Interviewer: A glutamine sits on a helix in the middle of this site, with small and nonpolar side chains around it. It belongs to the target, a STAS domain-containing protein from Hyphomicrobiales.

The target's sequence is: MARNNEIKSNKFQCVADSTIRNAKPMAVSLGELMNSGHGIEIDCSAVEQADITFVQTLVSAQRSFASRDLPFVLARMSDIATSTFQRAGVAQPGMASSEPSRD

The starting minibinder, 94 residues long, is: SKEEKYEKLLEKLEENQEDIEEHLQELVKKGKISPEIRSKFLLAIFGLALYPFIIEDEEVEKDGEKLINHPDIKEEFKEIAREFLELIKEMKNQ

Structure prediction before any mutation:
Amino acid sequence: MARNNEIKSNKFQCVADSTIRNAKPMAVSLGELMNSGHGIEIDCSAVEQADITFVQTLVSAQRSFASRDLPFVLARMSDIATSTFQRAGVAQPGMASSEPSRD
Amino acid sequence: SKEEKYEKLLEKLEENQEDIEEHLQELVKKGKISPEIRSKFLLAIFGLALYPFIIEDEEVEKDGEKLINHPDIKEEFKEIAREFLELIKEMKNQ
Repeated sequence: MARNNEIKSNKFQCVADSTIRNAKPMAVSLGELMNSGHGIEIDCSAVEQADITFVQTLVSAQRSFASRDLPFVLARMSDIATSTFQRAGVAQPGMASSEPSRD
Repeated sequence: SKEEKYEKLLEKLEENQEDIEEHLQELVKKGKISPEIRSKFLLAIFGLALYPFIIEDEEVEKDGEKLINHPDIKEEFKEIAREFLELIKEMKNQ
């Protein structure tokens, strides 16, 4: 079977109100993007409100993408998004620039 | 209906979010659970609510069962988790 697609990642933008009120559409969208067979780059810079569902959704998404050998990257984080991970006591999954490179 | 029960349970979880976070943090301060266990339980109780939409996270169910059986967690929070687990099991048996 011929392959014409380059390896690429879809982009997903978190909404400003990334709380339980919007958790279902966020989870559904991430699942659909995962099923497309591409990796994902998630931009959380617009997040102004978040709760533990935000953290759990991203942790579950990272696990699901990893189980399919698909790239998962948190590209940007607002202060609220970062503090919500801290509130849960959970390390941010897949931060693009969070670790030094190895040569 | 099943959808109606799910929505009502989501409202209960939303109303109790801060109380759950505070309760688990207090248990950490008292040495009843570790910070790592607190994180697992937080993720589990909120993850059970999202389980119908992200099916492949088995850690959520495992940690939810541990939460329900933990002696120091308030019964009202265990009941929320238990009800979500029951809904998940019904969905799997369809």

How do they meet?

Designer: Every structure and binding effect here is a prediction, and no binder has been made or tested. The glutamine is the target's Q56. The binder's second helix lies against it and nearby I52, T53 and V55. The binder's first helix reaches target I20, R21 and D51, while the loop after its second helix runs along the target from A23 to R68.

Interviewer: Each step makes swaps in the binder, starting from the current lead. What does L50S+I55W do?

Designer: It outperforms the start in silico and becomes the current lead. Both positions are in that binder loop. L50 rests on target A23, T53 and T57, whereas the smaller serine only grazes the surface. I55 has no lasting contact, but tryptophan spreads its broad ring over target A27, S60, A61 and S64. That added coverage may help, though neither swap is tested alone.

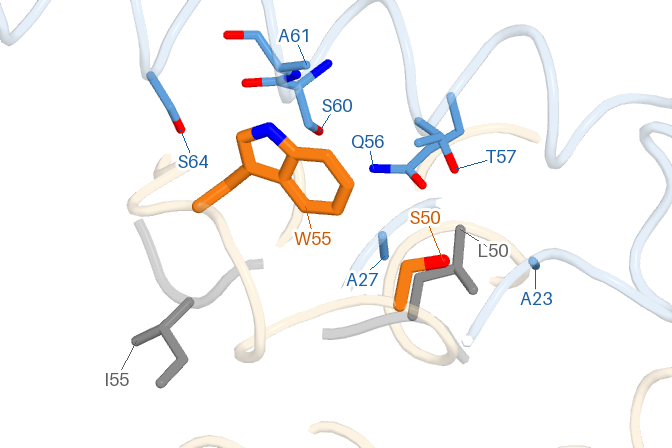
L50S+I55W near target A23, A27, T57, S60 and S64, with old side chains gray, new ones orange and target residues blue. In every panel, a dashed line is a polar contact in that particular model; only those that persist from model to model count as bonds in the text.

Interviewer: What about E7R+V60G?

Designer: The design is far less likely to bind, by the model. Position 7, in the first helix, makes no stable contact either way. V60, in the third helix, brushes target Q56 and S60, and glycine loses even that. Binder W55 and E59 also let go of target S64 and R63. Glycine's flexibility may loosen this part of the binder.

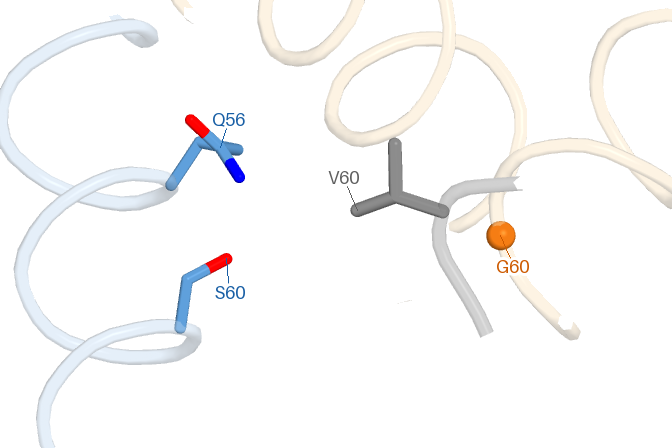
V60G beside target Q56 and S60.

Interviewer: And L43N+F46Y, in the second helix?

Designer: That pair is computed to be strongly unfavorable. L43 nestles against target V55, Q56 and V90, while asparagine loses V55 and hardly reaches the other two. Tyrosine keeps the phenylalanine's contacts with target I52 and T53. The likelier culprit is a short, polar side chain facing two valines, although the added hydroxyl could also cost something.

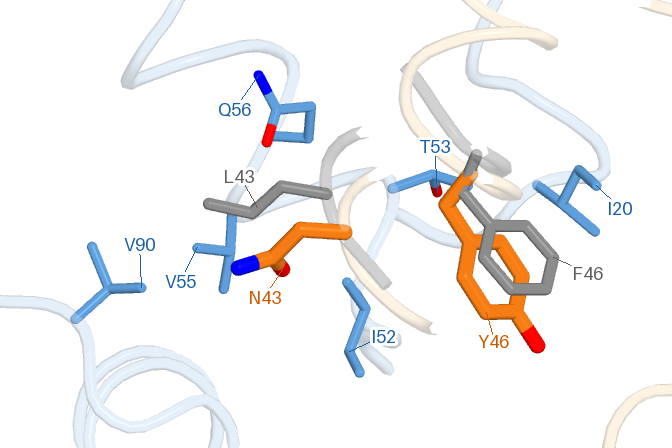
L43N+F46Y with target I52, T53, V55, Q56 and V90.

Interviewer: How does S39F+K62E fare?

Designer: It underperforms badly in silico. S39, in the second helix, hydrogen-bonds to the backbone of target A88. Phenylalanine cannot make that bond and leans on target V90 instead. The binder shifts, and its L43 loses V90, so the ring may be crowding that spot. Position 62, in the third helix, stays clear of the target with either charge.

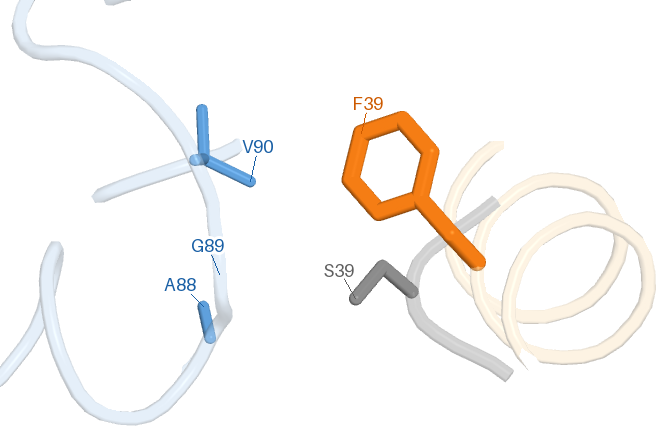
S39F beside target A88, G89 and V90.

Interviewer: What happens with L43E+F53L?

Designer: By the model, binding becomes much less likely. Glutamate at 43 keeps target Q56 but loses both valines, which offer nothing to a charge. In the loop, F53 lies on target K24 and V28. As the binder repositions, leucine lands on target L30, M34 and A61, with a backbone hydrogen bond to S64. These new contacts come with the loss of binder S39's bond to target A88.

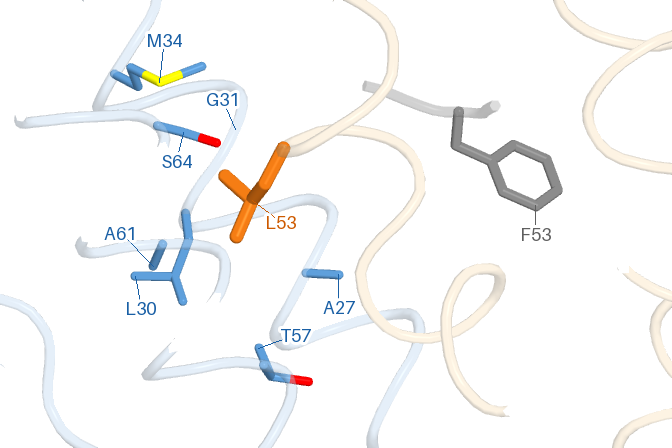
F53L near target L30, M34, A61 and S64, with the old binder overlaid on the new pose.

Interviewer: What comes of S39K+G47P?

Designer: The computed effect is very unfavorable. Lysine trades the serine's bond to target A88 for contact with V90, the binder moves, and its L43 loses both target valines. Position 47 only skims target Q56 before and after, but proline lacks the backbone NH a helix needs and may distort the second helix.

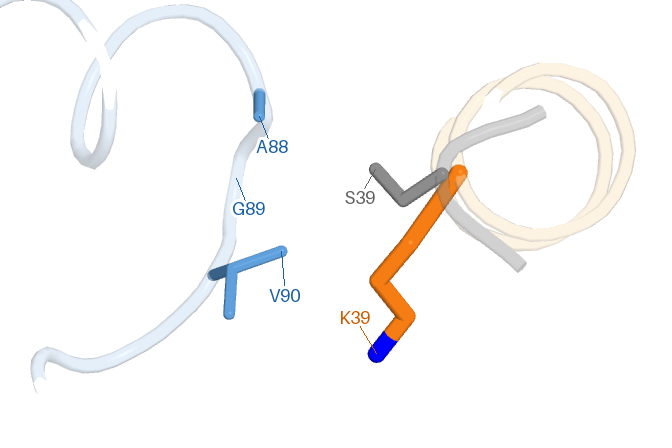
S39K beside target A88, G89 and V90.

Interviewer: And L43F+E59V?

Designer: It underperforms the current lead in silico. Phenylalanine keeps the leucine's partners and adds target V59. In the binder's third helix, however, E59 lies against target R63, which valine scarcely reaches, and binder D57 loses its hydrogen bond to target S60. The ring may fit poorly, or removing an acid beside an arginine may be the cost.

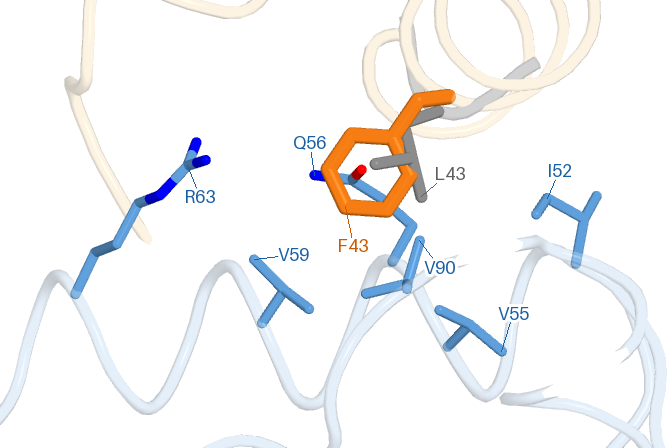
L43F among target V55, Q56, V59 and V90.

Interviewer: What does E3A+V60A give?

Designer: A design much less likely to bind, by the model. Position 3, in the first helix, has no settled contact before or after. Alanine at 60 exchanges a faint touch on target Q56 and S60 for one on R63, and some contacts appear elsewhere. The contacts don't explain the drop. Since glycine also accompanies a large loss here, valine's bulk may support the binder's own structure.

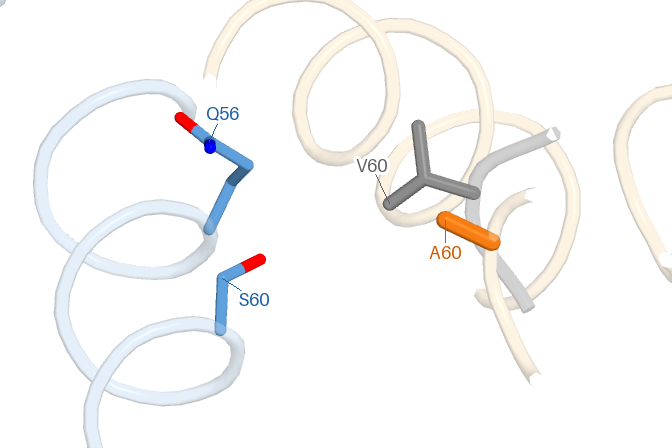
V60A beside target Q56 and S60.

Interviewer: How about S39H+L43M?

Designer: In silico, it underperforms by a wide margin. Yet histidine preserves the bond to target A88, and methionine holds V55, Q56 and V90 while adding I52. No lost contact accounts for this. Possibly histidine is too bulky, or flexible methionine fits less snugly than leucine.

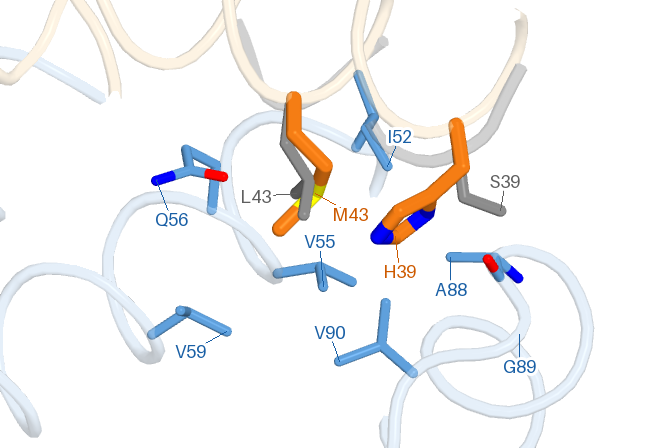
S39H+L43M with target I52, V55, Q56, A88 and V90.

Interviewer: What is the result of L43F+I54V?

Designer: It is computed to be highly unfavorable. Phenylalanine again reaches target V59, but this time gives up V90. In the loop, trimming isoleucine to valine removes its contact with target A27. Both designs with F43 fall behind, suggesting that the ring is no upgrade on leucine, though each carries a second swap.

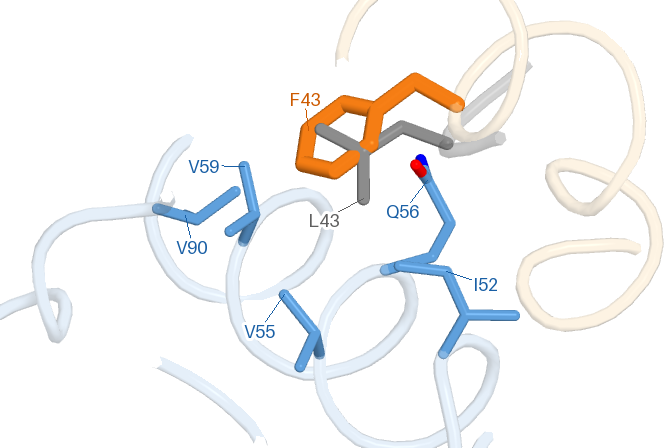
L43F among target V55, Q56, V59 and V90.

Interviewer: And E15K+F84Q?

Designer: This design is more likely to bind, by the model, and takes over as the current lead. Neither position, in the first and fourth helices, holds a contact with the target before or after. Elsewhere, binder A49 settles on target T53 and binder S50 hydrogen-bonds to Q56, while the loop's I54 and W55 no longer hold the target. Any benefit is presumably indirect, through the binder's charge or internal packing, and can't be assigned to one swap.

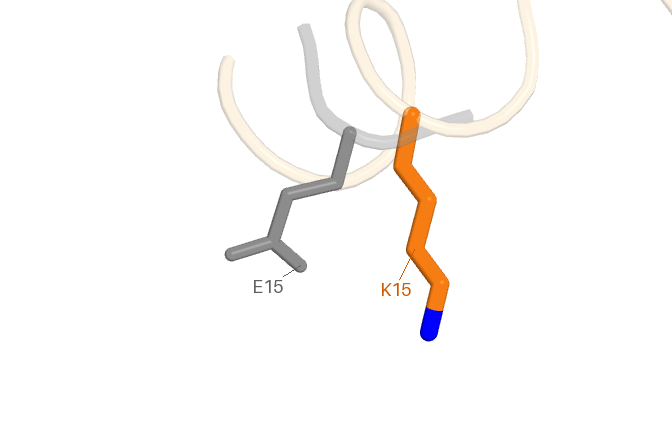
E15K, with no target residue near enough to draw.

Interviewer: Where does K40N+S50L come out?

Designer: It underperforms in silico. S50 bonds to target Q56 and sits against T57, whereas the restored leucine touches only A23. Position 40, in the second helix, is out of contact in both forms. A small hydroxyl may suit this polar patch better than leucine, though asparagine is also a poorer helix former than lysine.

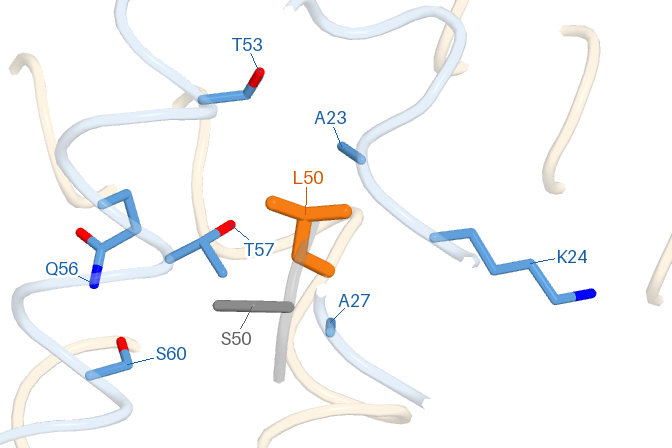
S50L near target A23, Q56 and T57.

Interviewer: What about E14M+L43K?

Designer: Binding is far less likely, by the model. In the first helix, methionine still touches target I20 and R21 but cannot form E14's salt bridge with that arginine. Lysine at 43 contacts target I52 and Q56 and abandons both valines. Binder R38 and S39 also lose their bonds to the backbone of target R87 and G89. Either charge at 43 thus seems poorly suited, although the missing salt bridge may contribute here.

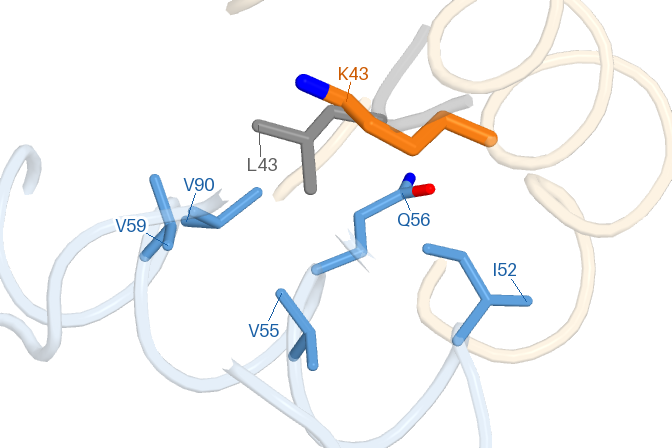
L43K with target I52, V55, Q56 and V90.

Interviewer: How does S39L+W55G do?

Designer: The pair is computed to be sharply unfavorable. In the current lead, S39 bonds to the backbone of target A88 and G89. Leucine loses both bonds and moves onto V90, while binder L43 comes off the two valines. W55 has no firm contact to lose by now, and glycine only brushes target S60 and S64, though it may slacken the loop. The pattern at 39 again suggests crowding.

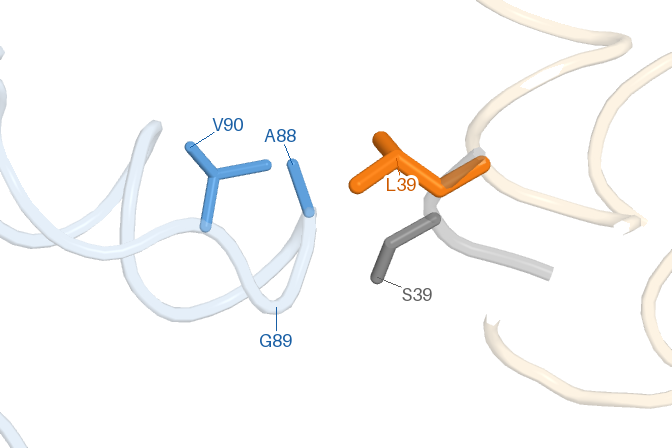
S39L beside target A88, G89 and V90.

Interviewer: And L13F+S50Y?

Designer: It is less likely to bind, by the model. Position 13, in the first helix, just grazes target I20 with either side chain. Tyrosine at 50 loses the serine's hold on target Q56 and T57 and finds no replacement. Binder Q17 also parts from target D51. A hydroxyl on a long ring apparently can't stand in for serine's.

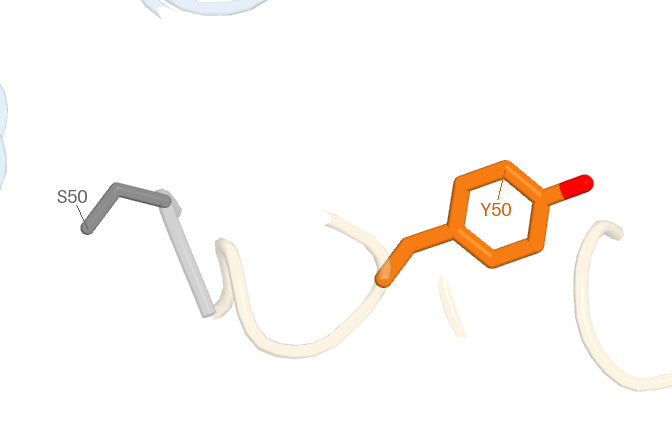
S50Y, with the old binder overlaid on the new pose and no target residue near enough to draw.

Interviewer: What follows from E21G+L42E?

Designer: It underperforms heavily in silico. E21, in the first helix, lightly touches target I52, and glycine doesn't reach it. Glutamate at 42, in the second helix, still lies on I52, but puts a charge where leucine offers a nonpolar surface. Binder S50's bond to target Q56 also goes. The mismatch, a glycine-weakened helix, or both could be responsible.

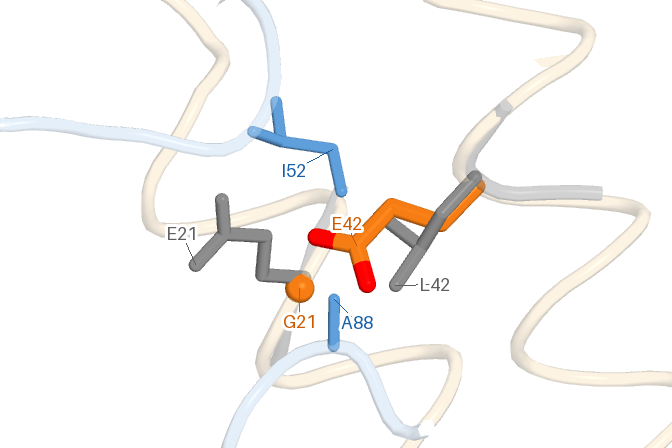
E21G+L42E near target I52 and A88.

Interviewer: What about I54P+W55E, in the loop?

Designer: That is computed to be unfavorable. Position 54 stays off the target, while the new glutamate forms a salt bridge with target R68. But binder E56 loses its own bridge to R68, so one acid merely replaces another. Binder E7's bridge to target K24 and Q17's bond to target D51 disappear too, perhaps because proline reshapes the loop and alters the fit.

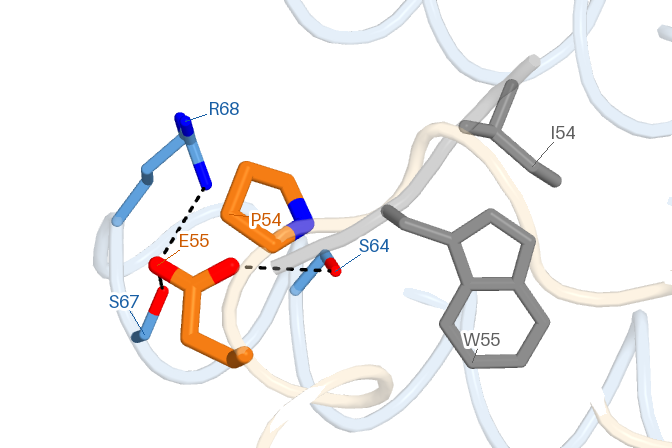
I54P+W55E near target S64, S67 and R68, with the old binder overlaid on the new pose.

Interviewer: And S50L+I54F?

Designer: It underperforms the current lead in silico. Leucine lies against target Q56, T57 and S60 but cannot make the serine's hydrogen bond. Phenylalanine takes position 54 from no contact to a broad patch including target A27, M34 and A61, while binder E7 loses its salt bridge to target K24. The extra packing evidently doesn't compensate for what is lost.

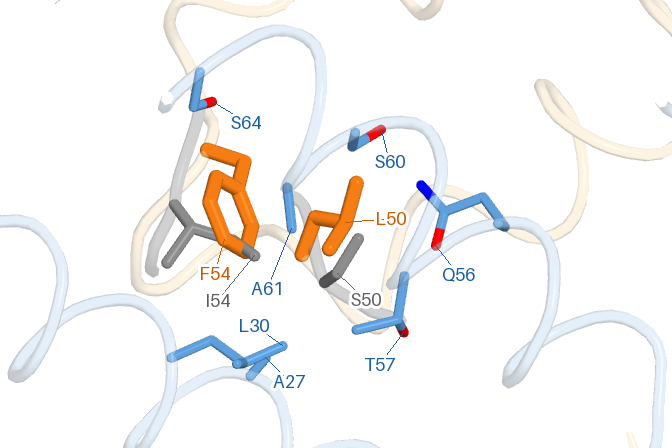
S50L+I54F with target A27, Q56, T57, S60 and A61.

Interviewer: Which design is best overall?

Designer: The one carrying L50S+I55W+E15K+F84Q. By the model, it is far more likely to bind than the start, and its interface is predicted with confidence.

Its sequence is: SKEEKYEKLLEKLEKNQEDIEEHLQELVKKGKISPEIRSKFLLAIFGLASYPFIWEDEEVEKDGEKLINHPDIKEEFKEIAREQLELIKEMKNQ

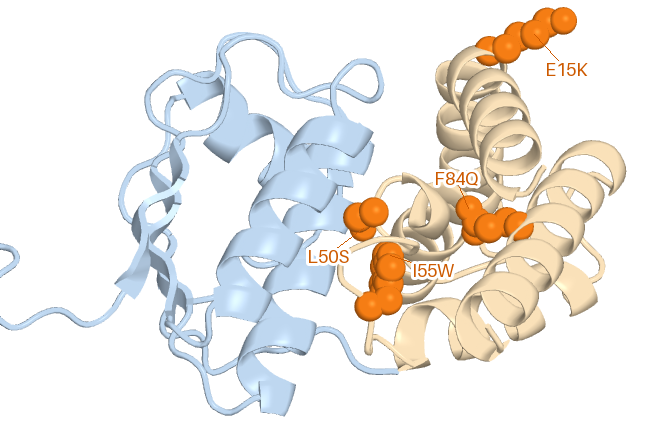
The final complex, with the target pale blue, the binder pale orange and side chains that differ from the start as orange spheres.

Interviewer: So what does this target want from a binder?

Designer: The predictions favor a nonpolar center on the binder's second helix: L43 against target V55, Q56 and V90, with L42 and F46 on target I52. They favor small serines on either side, S39 bonding to the backbone of target A88 and G89, and S50 to target Q56. Binder R38 and Q17 add hydrogen bonds to target R87's backbone and to D51.

Around the rim, the favored design pairs acids with the target's basic residues: E3 and E7 with K24, E14 with R21, D57 with R63, and E56 with R68. Its W55, K15 and Q84 make no steady contact, so their value is uncertain.

The predictions argue against larger side chains at binder positions 39 and 50, replacing L43, adding a charge at 42, shrinking V60, and putting glycine or proline into the helices. Because the swaps come in pairs, these are inferences, best supported at 39, 43 and 50, where several replacements point the same way. Extra contacts alone do not reliably improve predicted binding.